# Nanobody mutations at a helical site on gamma-glutamylcyclotransferase

A tyrosine on a helix, flanked by arginine and glutamate, marked the site studied on this Microbacteriaceae gamma-glutamylcyclotransferase. Every structure, and every gain, loss or absence of effect described here, was computed rather than measured.

Target sequence: MLDQPGVDDDAARTTHDVFSFGTLRQGSVQQAIYGGPVPTVPDSLVGWRLTTVRITDPAVIAASGSDEHPGIERSGDPADRVDGGVLTLDDGGLAATDRYESVGYERTSVVLASGREAWIYVPRPGVDA

Starting nanobody sequence: QVQLVEYGGGSVQAGGYLRLSCVASGSVFSINIMGWYRQAPGKERELVASIFRDGSILYADSVKGRFTISRDNAKNTVYLQMNSLKPEDTAVYYCAAFNLNARGGEYWGQGTQVTVSS

Co-folded model of the target and the binder:
Amino acid sequence: MLDQPGVDDDAARTTHDVFSFGTLRQGSVQQAIYGGPVPTVPDSLVGWRLTTVRITDPAVIAASGSDEHPGIERSGDPADRVDGGVLTLDDGGLAATDRYESVGYERTSVVLASGREAWIYVPRPGVDA
Amino acid sequence: QVQLVEYGGGSVQAGGYLRLSCVASGSVFSINIMGWYRQAPGKERELVASIFRDGSILYADSVKGRFTISRDNAKNTVYLQMNSLKPEDTAVYYCAAFNLNARGGEYWGQGTQVTVSS
């Protein structure tokens, strides 16, 4: 068993795991956000399902041509599963991901099918879905 | 769906300049990043520059100080000013746009050729 005391004491090595079922897994997107590929491994979110979020702001609808956006929600049913990937990011990468996921979403912590704790992005309360 | 159309490619001598533009149309609300990529013959497509909706910018090291990306959100247009061009900048330049869509919000233009002769 390797034991490396002190590795976790280096605050400059703080990392964050982010689960994505979408475009964050794509190499071109990672280049645009992070400047290059980031460690990405498959995983799943159990008890959640994909949804469609309805937009009610007329200015947003007019600009987008759509009143519907993809989303994700807790279902409570362990048979529901969303497959995706986990990105391992530093502080700068997490900040860039917050920017990419844009206004109206917030990070929350979940435990994935693998047992890994990770961030996901969900609609804020009060954002018309 | 998003459609992207590039303009402004062509041939110039080394040390010259070009300005590319890319006009996005369609369901543009969900586009969070636009950018320019390039692909030289026999090479993989690489990022040149990207710009977030909030104006934050990222450049490839090879173009810093020579290229400038900018965005006109009212026109859904992104620009790439390319100064001090070198023969190694010769490539097909592609406009790209990315959104939040879980099913792959990755959109690409047709590409425009940039040729820099020595």

Numbering is sequential along each chain, not by an antibody scheme. Initially, binder Asn32, Ile33 and Phe52 met target Tyr100, while binder Tyr37, Leu47, Ser50 and Phe98 lay along the target helix spanning Ser28 to Ala32. Each variant was built from, and compared with, the running best.

## 1. p.Phe98Trp

The mutation p.Phe98Trp was a heavy loser for predicted binding. In CDR3, the phenylalanine had rested against target Ser28, Val29 and Ala32, whereas tryptophan yielded no reliable docked structure. The larger ring may have fitted poorly against this helix.

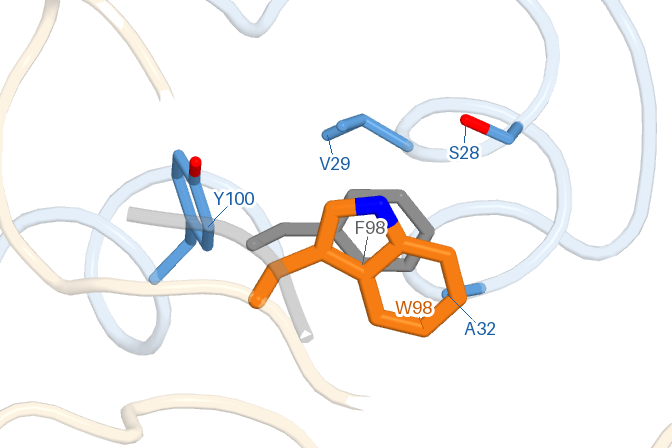
Binder p.Phe98Trp beside target Ser28, Val29, Ala32 and Tyr100, with the old side chain gray, the new one orange and target residues blue. Dashes in these pictures mark polar contacts in a single prediction; the description keeps to bonds found in a majority of the models.

## 2. p.Asn32Gly + p.Arg103Pro

With p.Asn32Gly + p.Arg103Pro applied, predicted binding was enhanced, making this the running best. Glycine in CDR1 gave up asparagine's hydrogen bond to the target Tyr100 backbone, and CDR3 position 103 had no stable contact before or after. However, binder Phe29, Phe52 and Asn101 gained contacts with target Val103, Ala96 and Glu101, respectively. The loops may have resettled, though neither mutation could be credited alone.

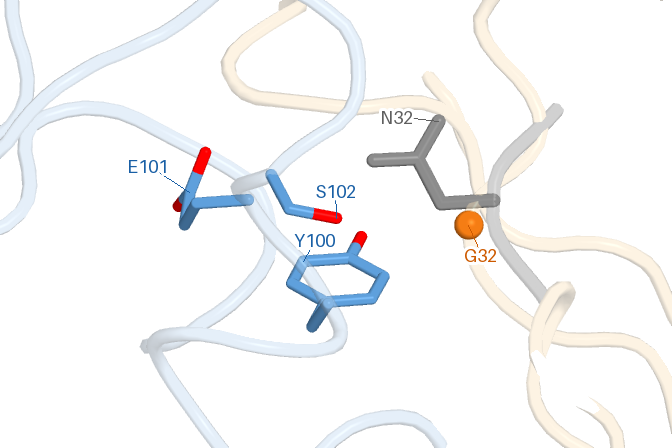
Binder p.Asn32Gly near target Tyr100, Glu101 and Ser102.

## 3. p.Ser50His + p.Phe98Asn

With p.Ser50His + p.Phe98Asn, modelled association seemed to deteriorate sharply, and no dependable binding geometry emerged. Ser50 in CDR2 had hydrogen-bonded to the target Ala32 backbone, while binder Phe98 covered the same helix and target Tyr100. Crowding by histidine or the loss of aromatic surface could have been responsible.

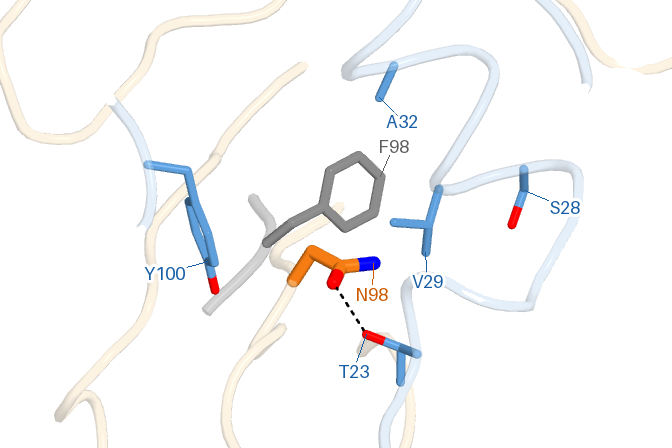
Binder p.Phe98Asn among target Thr23, Ser28, Val29, Ala32 and Tyr100.

## 4. p.Asp54Trp + p.Asn99Phe

The pair p.Asp54Trp + p.Asn99Phe counted as a loser for predicted binding. Tryptophan in CDR2 kept aspartate's contact with target Arg99, hydrogen-bonded to that residue's backbone and to target Ser102, and reached target Val103. Phenylalanine preserved the CDR3 backbone bonds to target Thr23 and Tyr100. Yet binder Phe29 and Arg53 lost target Val103, suggesting that the indole displaced existing contacts.

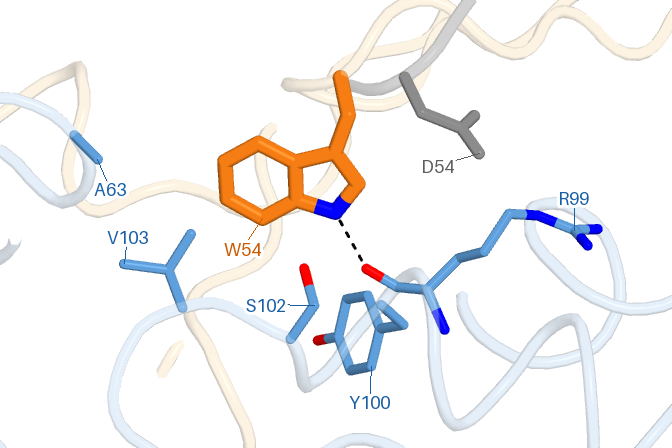
Binder p.Asp54Trp near target Arg99, Ser102 and Val103.

## 5. p.Ser50Ile + p.Leu58Met

Under p.Ser50Ile + p.Leu58Met, expected binding was greatly reduced, and the complex could not be placed with confidence. In CDR2, Ser50 had bonded to target Ala32 and Leu58 had touched target Ile33. Like histidine, isoleucine is larger than serine and lacks its hydroxyl, a plausible cause, although position 50 was never changed alone.

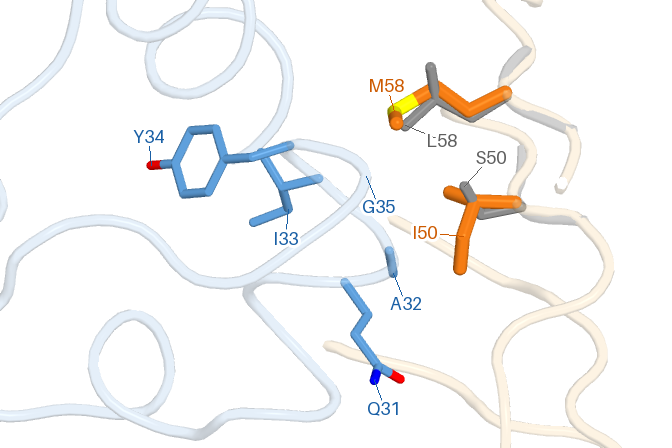
Binder p.Ser50Ile + p.Leu58Met, laid onto the earlier design's pose, beside target Gln31 to Gly35.

## 6. p.Ser30Gly

After p.Ser30Gly, computed association appeared to weaken. The CDR1 serine had hydrogen-bonded to target His69, whereas glycine only grazed target Tyr100. Binder Ile33, Phe98 and Leu100 also shed contacts, and new polar interactions elsewhere apparently did not compensate.

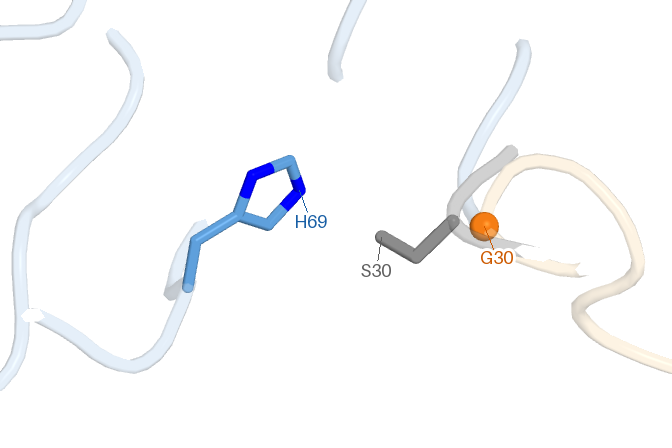
Binder p.Ser30Gly beside target His69.

## 7. p.Leu100Ser

The mutation p.Leu100Ser was a winner for predicted binding and joined the running best. The CDR3 leucine had touched target Tyr100, Glu101, Val103 and Tyr105; serine retained only Tyr100 and Glu101, and binder Asn101 lost its hydrogen bond to that glutamate. The contacts did not explain the gain, though a small polar residue may sit more comfortably beside a carboxylate.

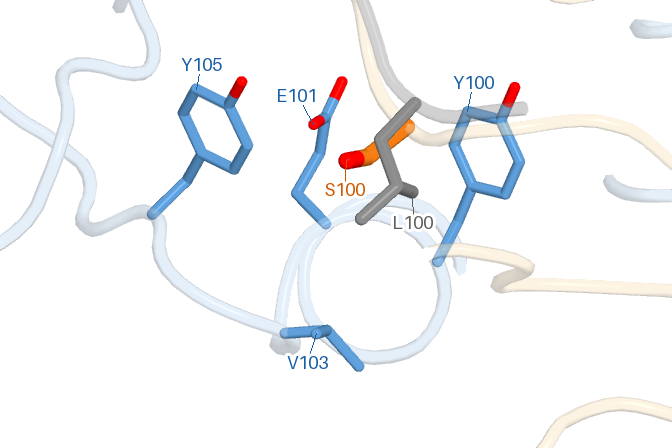
Binder p.Leu100Ser near target Tyr100, Glu101, Val103 and Tyr105.

## 8. p.Phe52Val

With p.Phe52Val applied, predicted binding was severely reduced. The CDR2 ring had spanned target Ile33, Ala96, Arg99 and Tyr100, but valine reached only Arg99. Binder Asp54 gained a salt bridge to that arginine, which evidently could not replace the lost nonpolar surface.

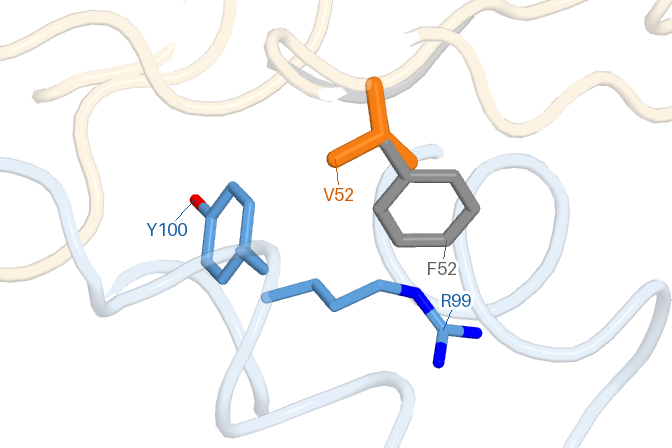
Binder p.Phe52Val near target Arg99 and Tyr100, with the old binder laid onto the new pose.

## 9. p.Ser100Asp + p.Pro103Met

With p.Ser100Asp + p.Pro103Met, modelled association seemed to hold, leaving the running best unchanged. Aspartate lost serine's contact with target Tyr100 and brought a like charge close to target Glu101. Methionine met target His69, where proline had merely brushed target Phe21, Gly22 and Pro70. A penalty and a gain may have cancelled.

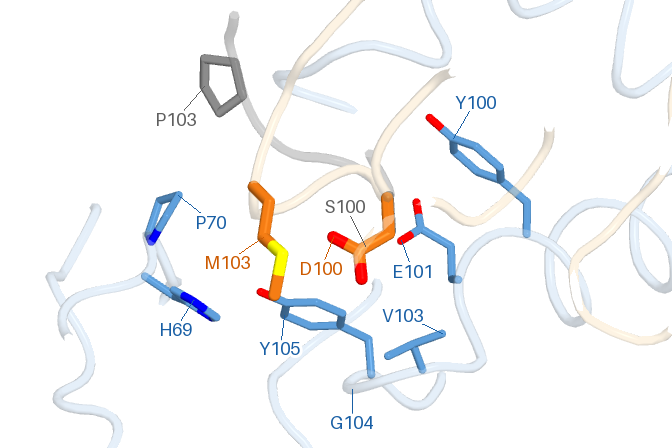
Binder p.Ser100Asp + p.Pro103Met near target His69, Pro70, Tyr100 and Glu101.

## 10. p.Ser56Val + p.Asn99Arg

The pair p.Ser56Val + p.Asn99Arg came out ahead in predicted binding and was carried forward. Valine in CDR2 lay against target Arg99, which serine had scarcely reached, and binder Asp54 formed a salt bridge with it. The new binder arginine kept the backbone bonds to target Thr23 and Tyr100. Better enclosure of the target arginine offered an explanation, but the mutations were not separated.

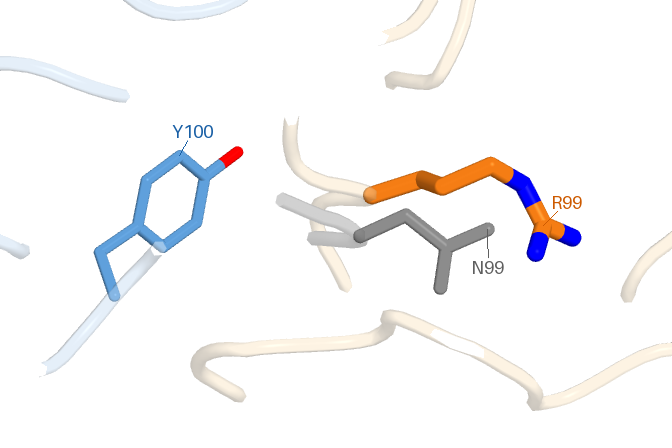
Binder p.Asn99Arg beside target Tyr100.

## 11. p.Leu58Lys + p.Ala102Ser

With p.Leu58Lys + p.Ala102Ser applied, expected binding was maintained, and neither mutation was kept. Lysine exchanged leucine's contact with target Gly35 for target Ile33 and Tyr34. In CDR3, serine replaced alanine's contact with target Pro70 with a backbone hydrogen bond to target Thr23. The exchanges appeared roughly even.

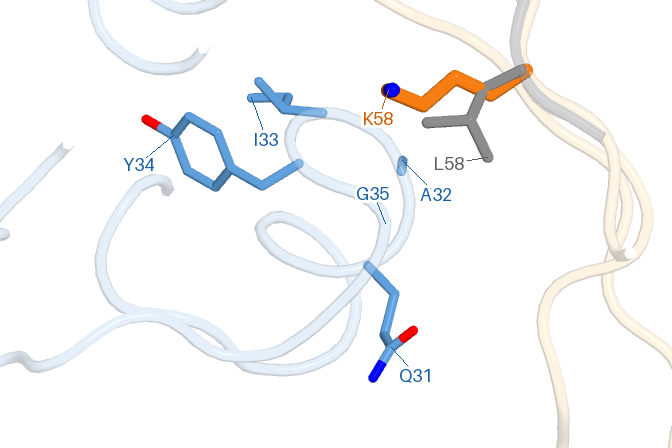
Binder p.Leu58Lys beside target Ile33, Tyr34 and Gly35.

## 12. p.Leu58Lys + p.Asn101Arg

Following p.Leu58Lys + p.Asn101Arg, computed association seemed to deteriorate. Lysine behaved as before. Arginine retained asparagine's contacts with target Phe21 and Tyr105, adding a salt bridge to target Glu101 and a hydrogen bond to the target Tyr121 backbone. However, binder Phe29, Ser100 and Pro103 lost contacts, so the long side chain may have unsettled its neighbours.

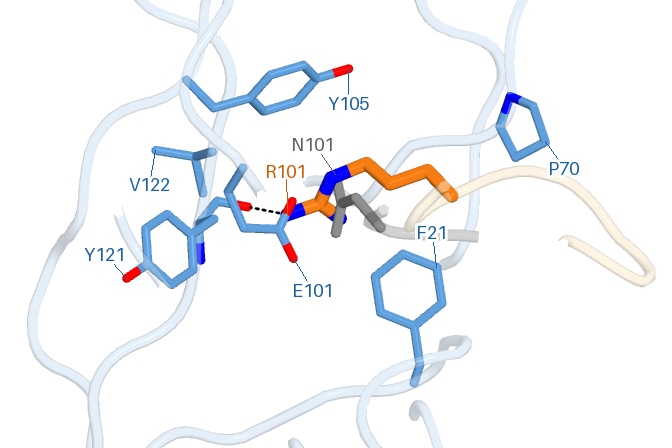
Binder p.Asn101Arg among target Phe21, Glu101, Tyr105 and Tyr121.

## 13. p.Asp54Glu + p.Phe98Trp

The pair p.Asp54Glu + p.Phe98Trp lost heavily in predicted binding. Glutamate preserved the salt bridge to target Arg99, and tryptophan added target Thr23 to phenylalanine's contacts. These contacts did not account for the decline, but tryptophan's earlier result alone made it the likelier cause.

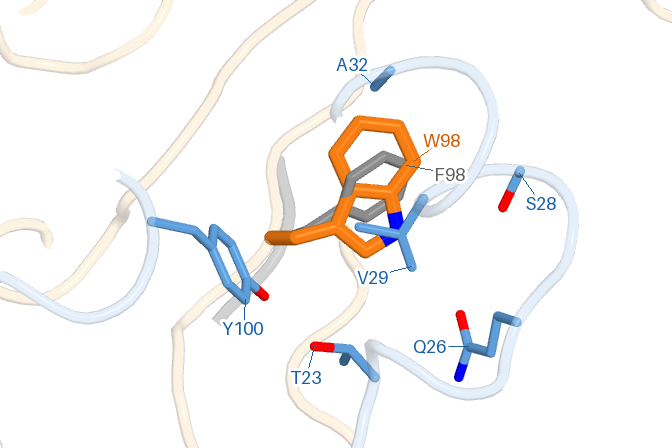
Binder p.Phe98Trp near target Thr23, Ser28, Val29, Ala32 and Tyr100.

## 14. p.Ile33Leu + p.Val56Ser

With p.Ile33Leu + p.Val56Ser applied, modelled binding was reduced. Leucine in CDR1 still touched target Ala32, Ile33 and Tyr100, although binder Phe98 lost Ala32. Serine largely withdrew from target Arg99, and the salt bridge from binder Asp54 disappeared. This was consistent with valine supporting that bridge, without excluding a cost from leucine.

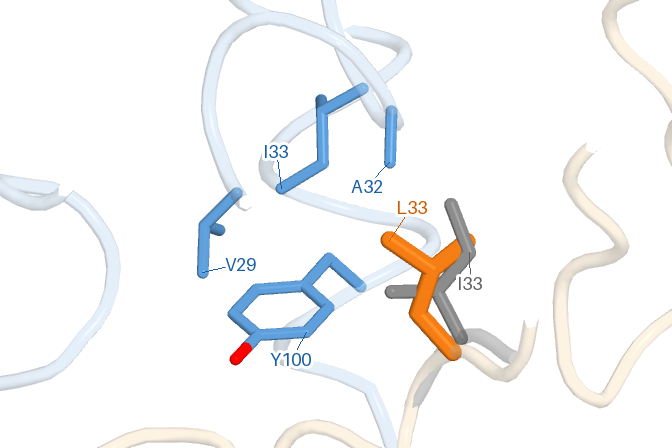
Binder p.Ile33Leu beside target Ala32, Ile33 and Tyr100.

## 15. p.Phe52Leu

With p.Phe52Leu, predicted association appeared to decline. Leucine held target Arg99 and Tyr100 but lost target Ile33. The penalty was milder than valine's had been in an earlier background, suggesting that this position rewarded reach and broad nonpolar surface.

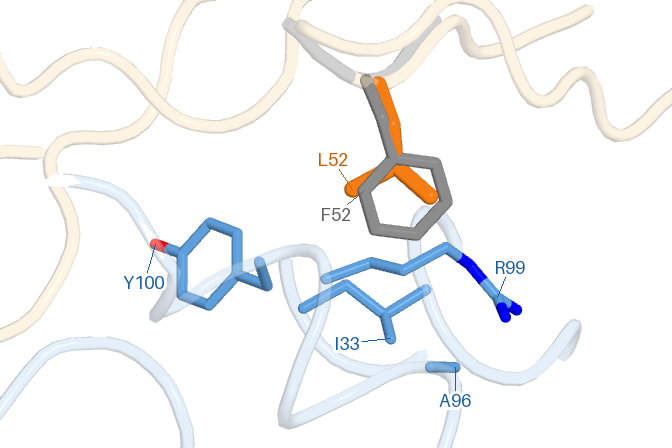
Binder p.Phe52Leu among target Ile33, Ala96, Arg99 and Tyr100.

## 16. p.Ser100Pro + p.Asn101Pro

The pair p.Ser100Pro + p.Asn101Pro was neutral for predicted binding and was not retained. Binder Pro100 gave up serine's hydrogen bond to target Glu101 but reached target Val103. Binder Pro101 stayed against target Phe21 and Tyr105, with new backbone bonding to target Gly22 and Thr23. This stretch of CDR3 apparently tolerated stiffening.

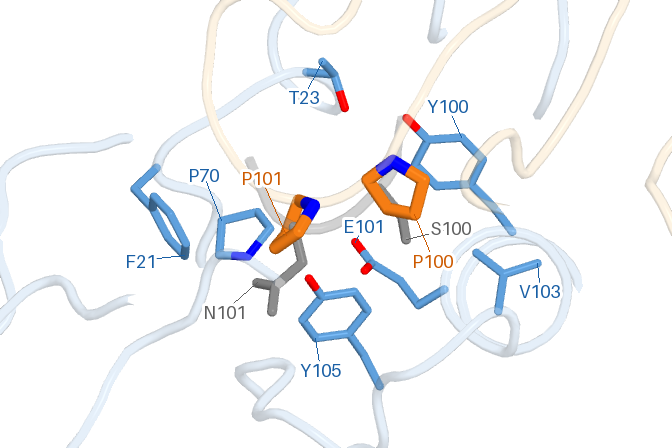
Binder p.Ser100Pro + p.Asn101Pro near target Phe21, Thr23, Glu101, Val103 and Tyr105.

## 17. p.Phe29Arg + p.Pro103Glu

Under p.Phe29Arg + p.Pro103Glu, expected binding was maintained, so the running best stood. The CDR1 phenylalanine had touched target Val60, Ser64, His69, Val103 and Tyr105; arginine kept only Ser64. Glutamate retained proline's contact with target Phe21 and added target Leu50. The contacts left unclear why losing so much packing cost so little.

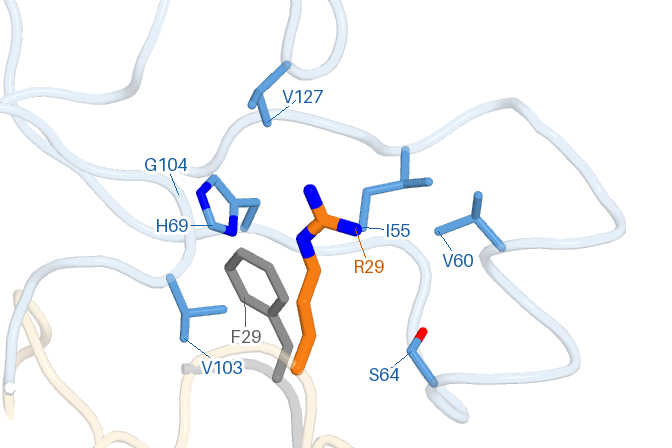
Binder p.Phe29Arg near target Val60, Ser64, His69 and Val103.

## The resulting design and the preferences of the site

Variant 10 was the overall best, carrying p.Asn32Gly + p.Ser56Val + p.Asn99Arg + p.Leu100Ser + p.Arg103Pro. Its interface was modelled confidently, and its predicted binding was far better than that of the starting nanobody.

Final sequence: QVQLVEYGGGSVQAGGYLRLSCVASGSVFSIGIMGWYRQAPGKERELVASIFRDGVILYADSVKGRFTISRDNAKNTVYLQMNSLKPEDTAVYYCAAFRSNAPGGEYWGQGTQVTVSS

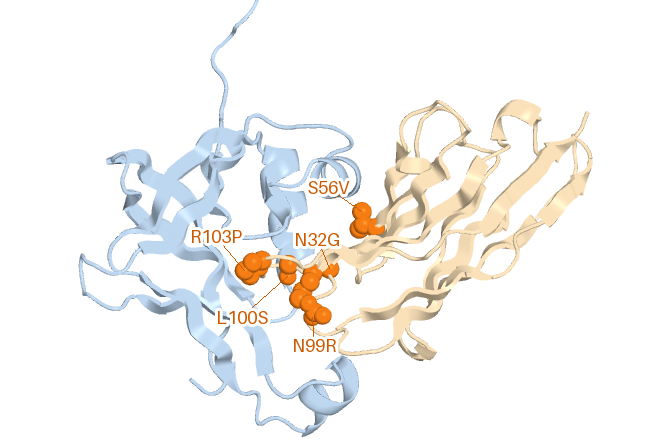
The final complex, with the target pale blue, the binder pale orange and side chains differing from the start as orange spheres.

The predictions favored phenylalanine at binder positions 52 and 98, which, with binder Ile33, joined target Tyr100 to the helix bearing target Ala32. Along that helix they favored keeping the small hydroxyl side chain of binder Ser50. Target Arg99 appeared best served by an acid at binder position 54 with valine at 56. Small polar residues suited binder position 30, facing target His69, and position 100, facing target Glu101. Binder position 99 bonded through its backbone with every side chain tried, while positions 29, 58, 102 and 103 tolerated change in paired mutations.

The predictions disfavored tryptophan at binder position 98, smaller aliphatic residues at 52 and glycine at 30. Less certainly, since they arose only in pairs, they disfavored larger residues at 50, tryptophan at 54 and arginine at 101. Additional contacts alone did not reliably improve predicted binding.